Designing a minibinder for an ESAT-6-like protein

The target was an ESAT-6-like protein from Eubacteriales.

Target sequence: MADLINVTPEKLKATASSFQQAGKDVKKTTSDMLQLVRGISSSIWSGEASSIYLGKFNGLDADIAKMCKMIEEESQHLTTIAQEYQLAEEQNKQVAATLKNNVIA

Starting binder: FKELRKIAKKILVEAVKFLIKLMKKTDDEDVKKKARKVLKKIKKAQKDLNKLHKLYKSFDPDADDDDEDLDDYLDAAIKELEEILD

Backbone model:
């Protein structure tokens, strides 16, 4: 990854943390949004109309739950990548030190 | 991550479409006030999703997660709702 060449392991971990936080913000905002939508629907619609919109909101709730799970999985995946990059960076430092001794010599 | 963006934007689109349909059925000022609150949350969620997308691309710049048709549809729907709500 060309863009990661200019990034330290610490900055990569900070970016992963920022991704996790942004994910939490998305989860909270979409959940708050759905709660407000449900409140509006239940106060306006009754009977058969309410039943139809309740079905749509259950579908949205399931989609929000799926999105939240995907965000957590991606957050964990990006954190793992940052950790692997840090390990590779440490190994590259050791290899570079070895190569530096060989090349200078 | 493409599927995550698609689901998230579908959620926002469906919420916006609901509000547009609701505003066509009622002119109640209390409902209008509540709809403005929801729209504010939708716009914040869109902003947060864009931030999430940007952070993801810094990890994987080759990711093919572009869905311009859905982005354009969401933007158009939000604009229509804003005009209805003033």
């Amino acid at each position: 990854m060309a863009d990661l060449i200019n990034v330290t392991p610490e900055k990569l971990k900070a970016t992963a943390s920022s991704f996790q936080q942004a994910g939490k913000d998305v989860k909270k905002t979409t959940s708050d949004m759905l709660q407000l939508v449900r409140g509006i629907s239940s106060s306006i619609w009754s009977g058969e109309a309410s039943s139809i919109y309740l079905g749509k909101f259950n579908g949205l709730d399931a989609d929000i739950a799926k999105m939240c799970k995907m965000i957590e999985e991606e957050s964990q995946h990006l954190t793992t990548i940052a950790q692997e990059y840090q390990l590779a960076e440490e190994q590259n430092k050791q290899v570079a030190a070895t190569l530096k001794n060989n090349v200078i010599a | 991550f493409k599927e995550l963006r698609k689901i998230a934007k579908k959620i926002l689109v469906e919420a916006v479409k609901f509000l547009i349909k609701l505003m066509k059925k009622t002119d109640d000022e209390d409902v209008k006030k509540k709809a403005r609150k929801v729209l504010k949350k939708i716009k914040k969620a869109q902003k947060d999703l864009n931030k999430l997308h940007k952070l993801y691309k810094s990890f994987d710049p080759d990711a093919d997660d572009d869905d311009e048709d859905l982005d354009d549809y969401l933007d158009a729907a939000i604009k229509e709702l804003e005009e209805i709500l003033d």

All structures and outcomes here were computed by a prediction model, and real binding may differ.

The first mutant combined I7V and F18Y in the binder's first helix with F59Y in its second. I7 had touched target D63, K66 and M70, F18 had met target V37, S41, Y53 and F57, and F59 had covered target L12, T15, A16 and L78. Together the edits were predicted to be tolerated. V7 lost target M70, while Y18 hydrogen-bonded to target S41 and Y59 to the backbone of target L12 and A16. Small gains and losses may have cancelled, and the starting design remained the parent sequence.

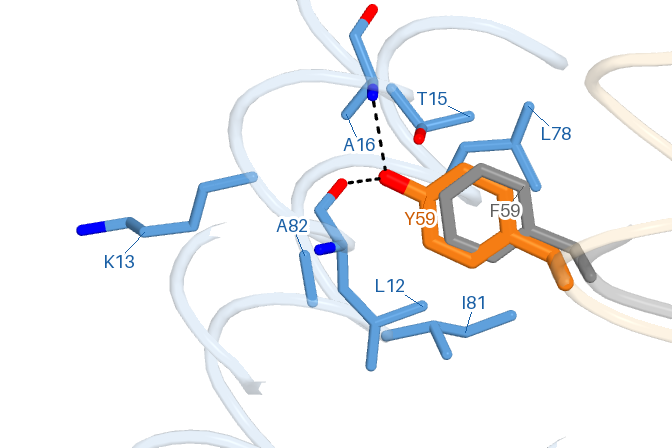
F59Y near target L12, T15, A16 and L78, with the old side chain gray, the new one orange and target residues blue. These views use one predicted model apiece and draw its polar contacts as dashes; the discussion ignores those that don't recur across predictions.

Next came L4F, K34E and D60G. Binder L4, in the first helix, had rested on target M70 and I71, and K34, in the second, on target I40. D60, in a loop, had no steady partner. Computed binding went down. The model could not place this binder reliably, and no single edit could be blamed.

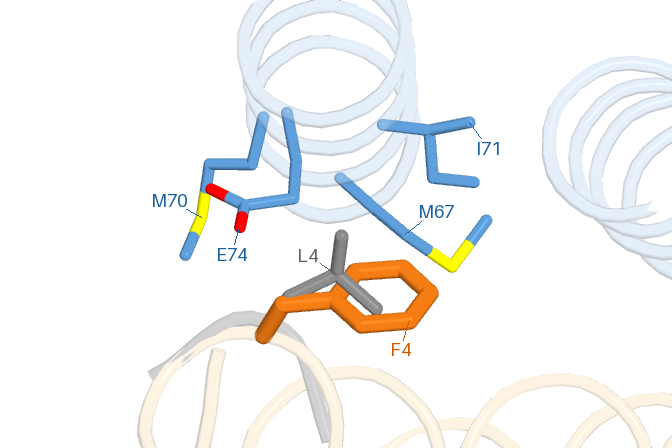
L4F beside target M67, M70, I71 and E74.

K41N changed a second-helix lysine that lay along target T29, D32 and M33 and formed a salt bridge with D32. Predicted affinity held steady. The binder shifted, and N41 hydrogen-bonded to target T29 and the backbone of target D25. These bonds may have made up for the lost salt bridge, but the parent sequence was kept.

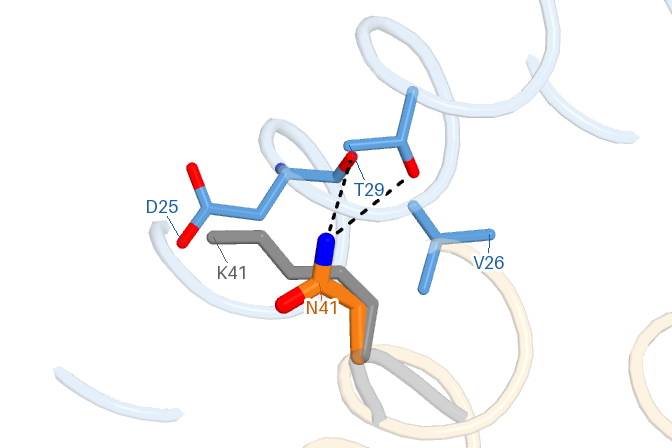
K41N with target D25, V26 and T29, the old binder overlaid on the new pose.

I7E put an acid in place of the isoleucine touching target D63, K66 and M70. This was computed to be unfavorable, and no dependable pose emerged. Although target K66 offered a positive charge, repulsion from target D63 and the loss of nonpolar surface probably mattered more.

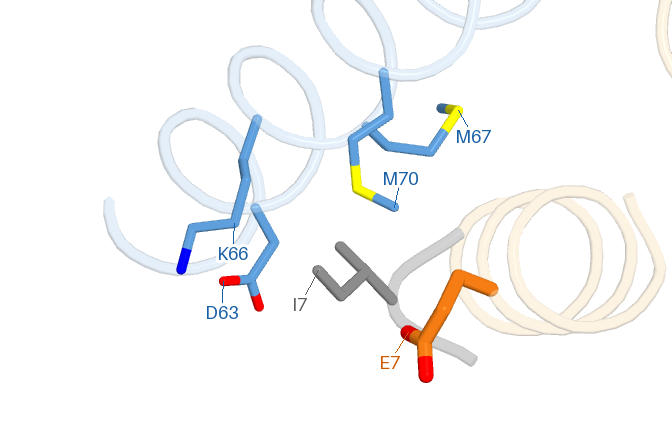
I7E among target D63, K66, M67 and M70.

A35D altered a second-helix alanine that only grazed target I40. Computed binding stayed about level, and the edit was not adopted. The aspartate was just as peripheral, so its charge could probably remain in water.

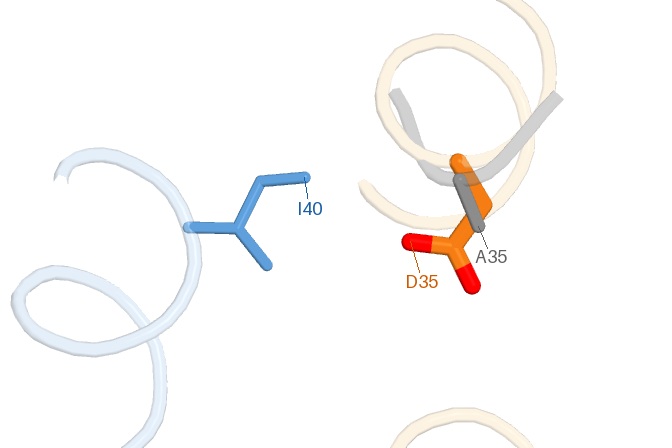
A35D near target I40.

At the end of the binder's first helix, K25R replaced a lysine leaning on target W45. The swap was predicted to be neutral and was set aside. Arginine kept the contact, presumably because either long, positive side chain can lie along a tryptophan ring.

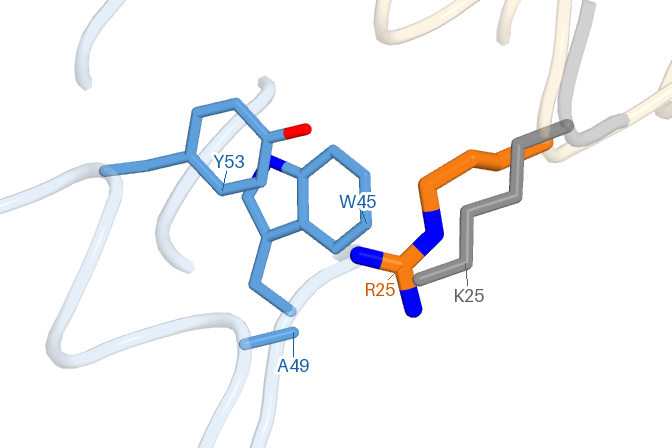
K25R with target W45, A49 and Y53.

A8I enlarged a first-helix alanine facing target M67. Predicted affinity rose, and this mutant became the parent sequence. Isoleucine met the same methionine, probably filling the space beside it more fully. Elsewhere, binder I42 reached target M33 and binder F59 reached target I81, though both contacts had also appeared in a neutral mutant.

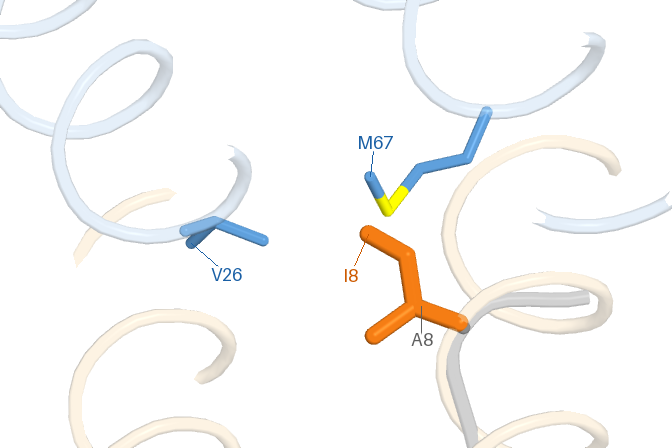
A8I beside target V26 and M67.

In the binder's second helix, V38M lengthened a valine nestled against target L36 and V37. Computed binding went down sharply, and the model found no convincing arrangement for the pair. Methionine is also hydrophobic, so the likely problem was shape or lack of room.

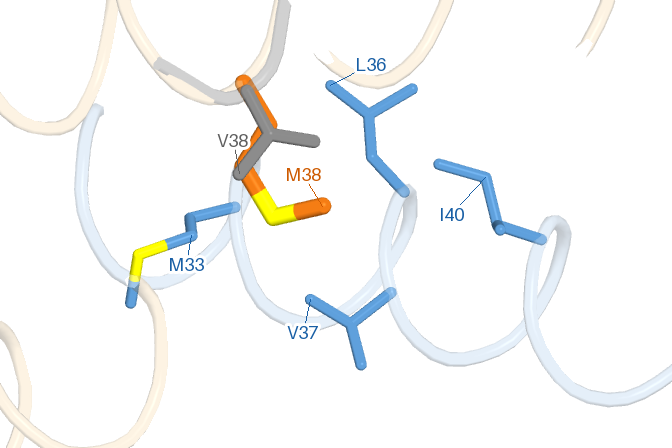
V38M among target M33, L36, V37 and I40.

F18Y was then tested alone, at a ring that touched target V37, Y53 and F57 in the current parent sequence. It was predicted to be tolerated, with no clear gain, and was not retained. Tyrosine kept those neighbors and hydrogen-bonded to target S41 and W45. Such bonds may do little more than repay the cost of taking a hydroxyl out of water.

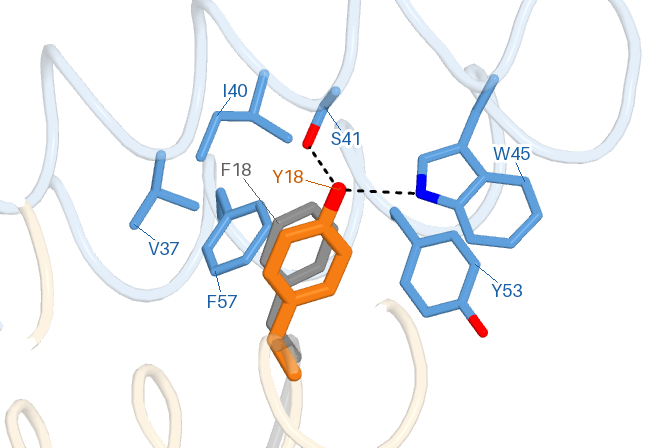
F18Y with target V37, S41, W45, Y53 and F57.

V38Y returned to the valine against target L36 and V37, this time with an aromatic ring. The edit was predicted to be severely damaging and left the pose uncertain. Together with V38M, it suggested a snug site that needed a compact side chain.

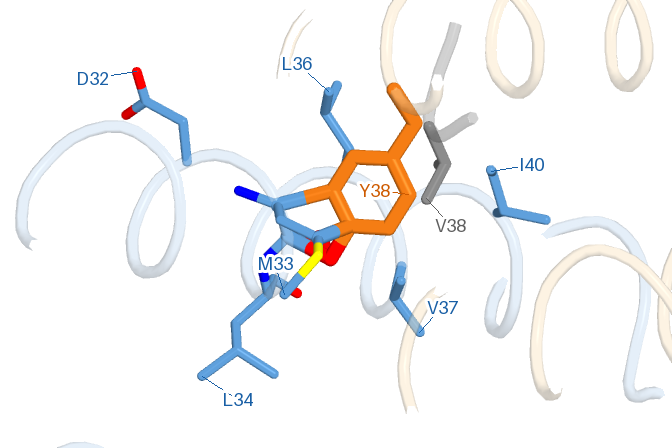
V38Y among target M33, L36, V37 and I40.

L52E introduced a charge in the second helix, where leucine covered target F19, A22, G23 and V26. Predicted affinity fell steeply, with no trustworthy pose to inspect. That nonpolar patch offered nothing to pair with a carboxylate, which would probably have been costly to bury.

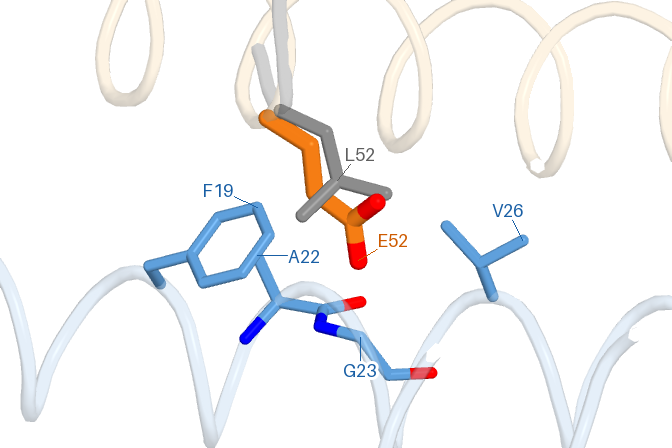
L52E facing target F19, A22, G23 and V26.

Another mutant combined I8V, I11W and S58D. In the first helix, I8 had touched target M67, and I11 had sat against target D63, I64 and M67. S58, in the second, only brushed target T15. The set was computed to be strongly unfavorable, and the binder's position was unresolved. Crowding by the tryptophan was plausible, but its effect could not be separated from the other edits.

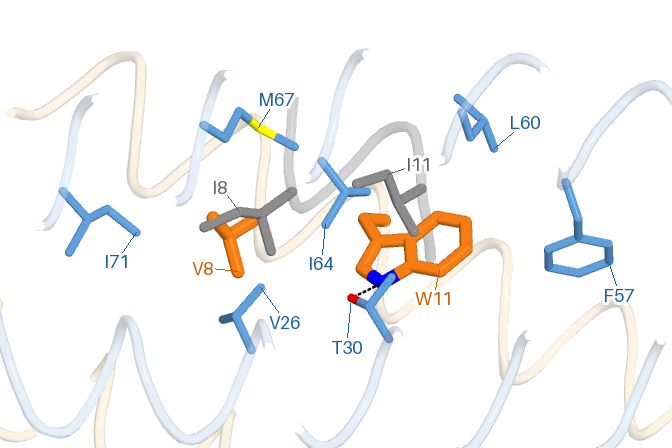
I11W and I8V near target V26, L60, I64 and M67.

F1G removed the side chain at the binder's N-terminus, which had contacted target F19 and E74. Computed binding went up, and the edit joined A8I in the parent sequence. The glycine backbone hydrogen-bonded to target E74, and binder D48 gained a hydrogen bond to target T29. Losing the ring may have let the chain's end settle against the glutamate.

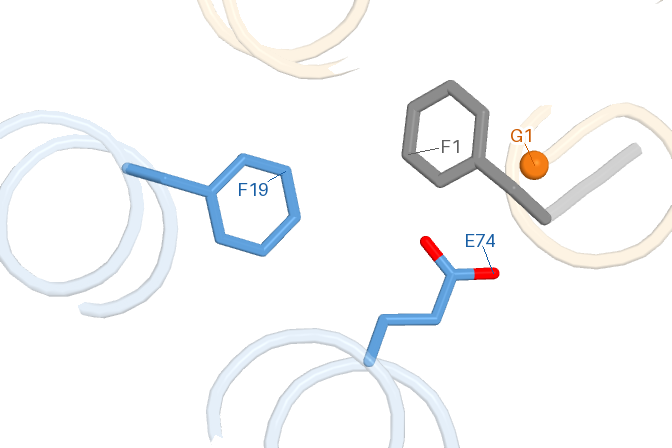
F1G beside target F19 and E74.

F59V shrank the second-helix residue spanning target L12, T15, A16, L78 and I81. This was predicted to be damaging. Valine reached only target T15 and L78. Since tyrosine had covered the patch in an earlier, neutral mutant, the site seemed to need the breadth of a ring.

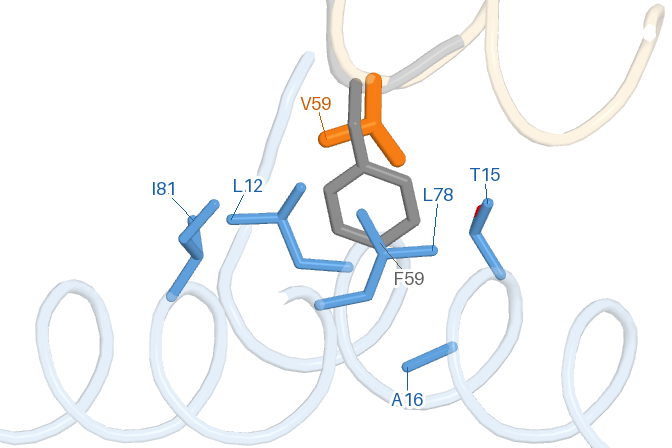
F59V with target L12, T15, A16, L78 and I81.

A15F placed a ring midway along the first helix, where alanine had touched only target M33. It was computed to be favorable and was carried forward. Phenylalanine kept that contact and extended to target L34, V37 and L60, apparently filling a hydrophobic hollow between target helices. Binder E14 also formed a salt bridge with target K56, while the bond from binder D48 to target T29 disappeared.

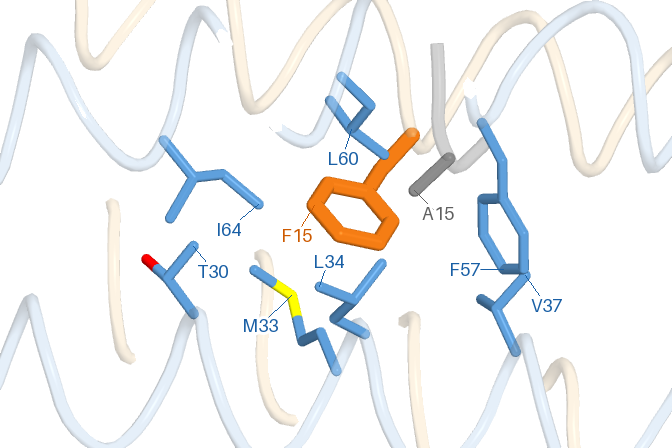
A15F among target M33, L34, V37 and L60.

I7L, F18I and L52M were made together. In the parent sequence, I7 touched target D63, K66 and M67, F18 met target V37 and Y53, and L52 lay on target F19 and A22. The combination was predicted to be advantageous, and all three edits were kept. L7 had the same partners as before, I18 met target Y53, K56 and F57, and M52 added target G23 and I71. Binder L19 and L22 also gained contacts, though the salt bridge to target K56 was lost. A better overall hydrophobic fit may explain the gain, which could not be credited to any one edit.

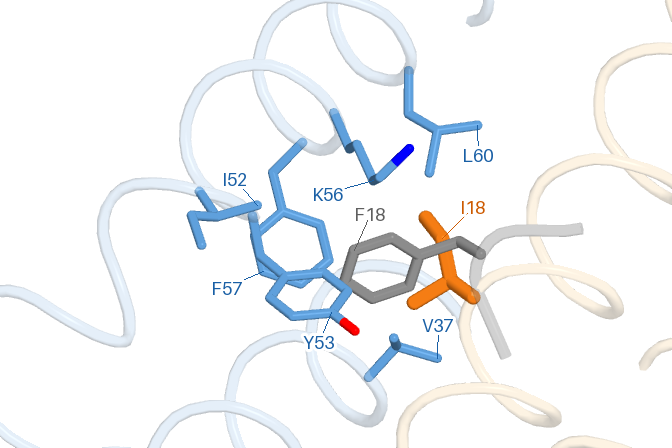
F18I near target V37, Y53, K56 and F57.

That mutant was the best design overall. It carried F1G, I7L, A8I, A15F, F18I and L52M, with a confidently modelled interface and predicted binding far above that of the start.

Final binder: GKELRKLIKKILVEFVKILIKLMKKTDDEDVKKKARKVLKKIKKAQKDLNKMHKLYKSFDPDADDDDEDLDDYLDAAIKELEEILD

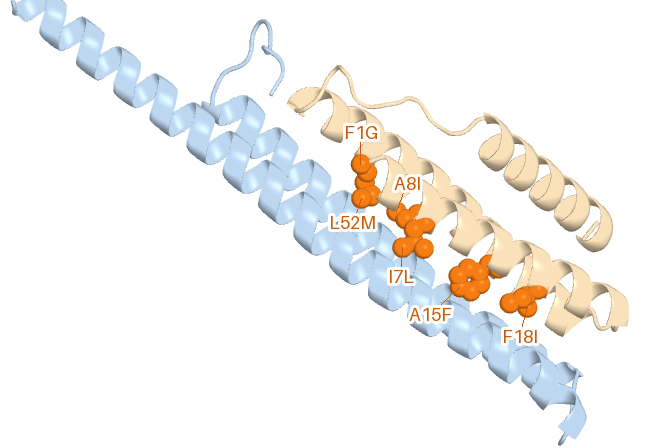
The final complex, with the target pale blue, the binder pale orange and side chains that differ from the start shown as orange spheres.

For this target, the predictions favored two helices presenting nonpolar side chains sized to each site. On the binder's first helix, that meant isoleucine at position 8 against target M67 and phenylalanine at 15 against target M33, L34, V37 and L60. Aliphatic residues at 4, 7 and 11 lined the target helix from D63 to I71, and hydrophobic residues at 18 and 22 covered the region around target W45 and Y53. Glycine was preferred to phenylalanine at position 1, near target E74.

On the binder's second helix, the predictions favored a compact valine at 38 against target L36 and V37, leucine or methionine at 52 over target F19 and A22, and an aromatic ring at 59 between target L12 and L78. Binder positions 25, 35 and 41 accepted the substitutions tried, and a hydroxyl at 18 brought no clear predicted gain. The changes to avoid were acids at binder positions 7 and 52, extra bulk at 38 and a small side chain at 59.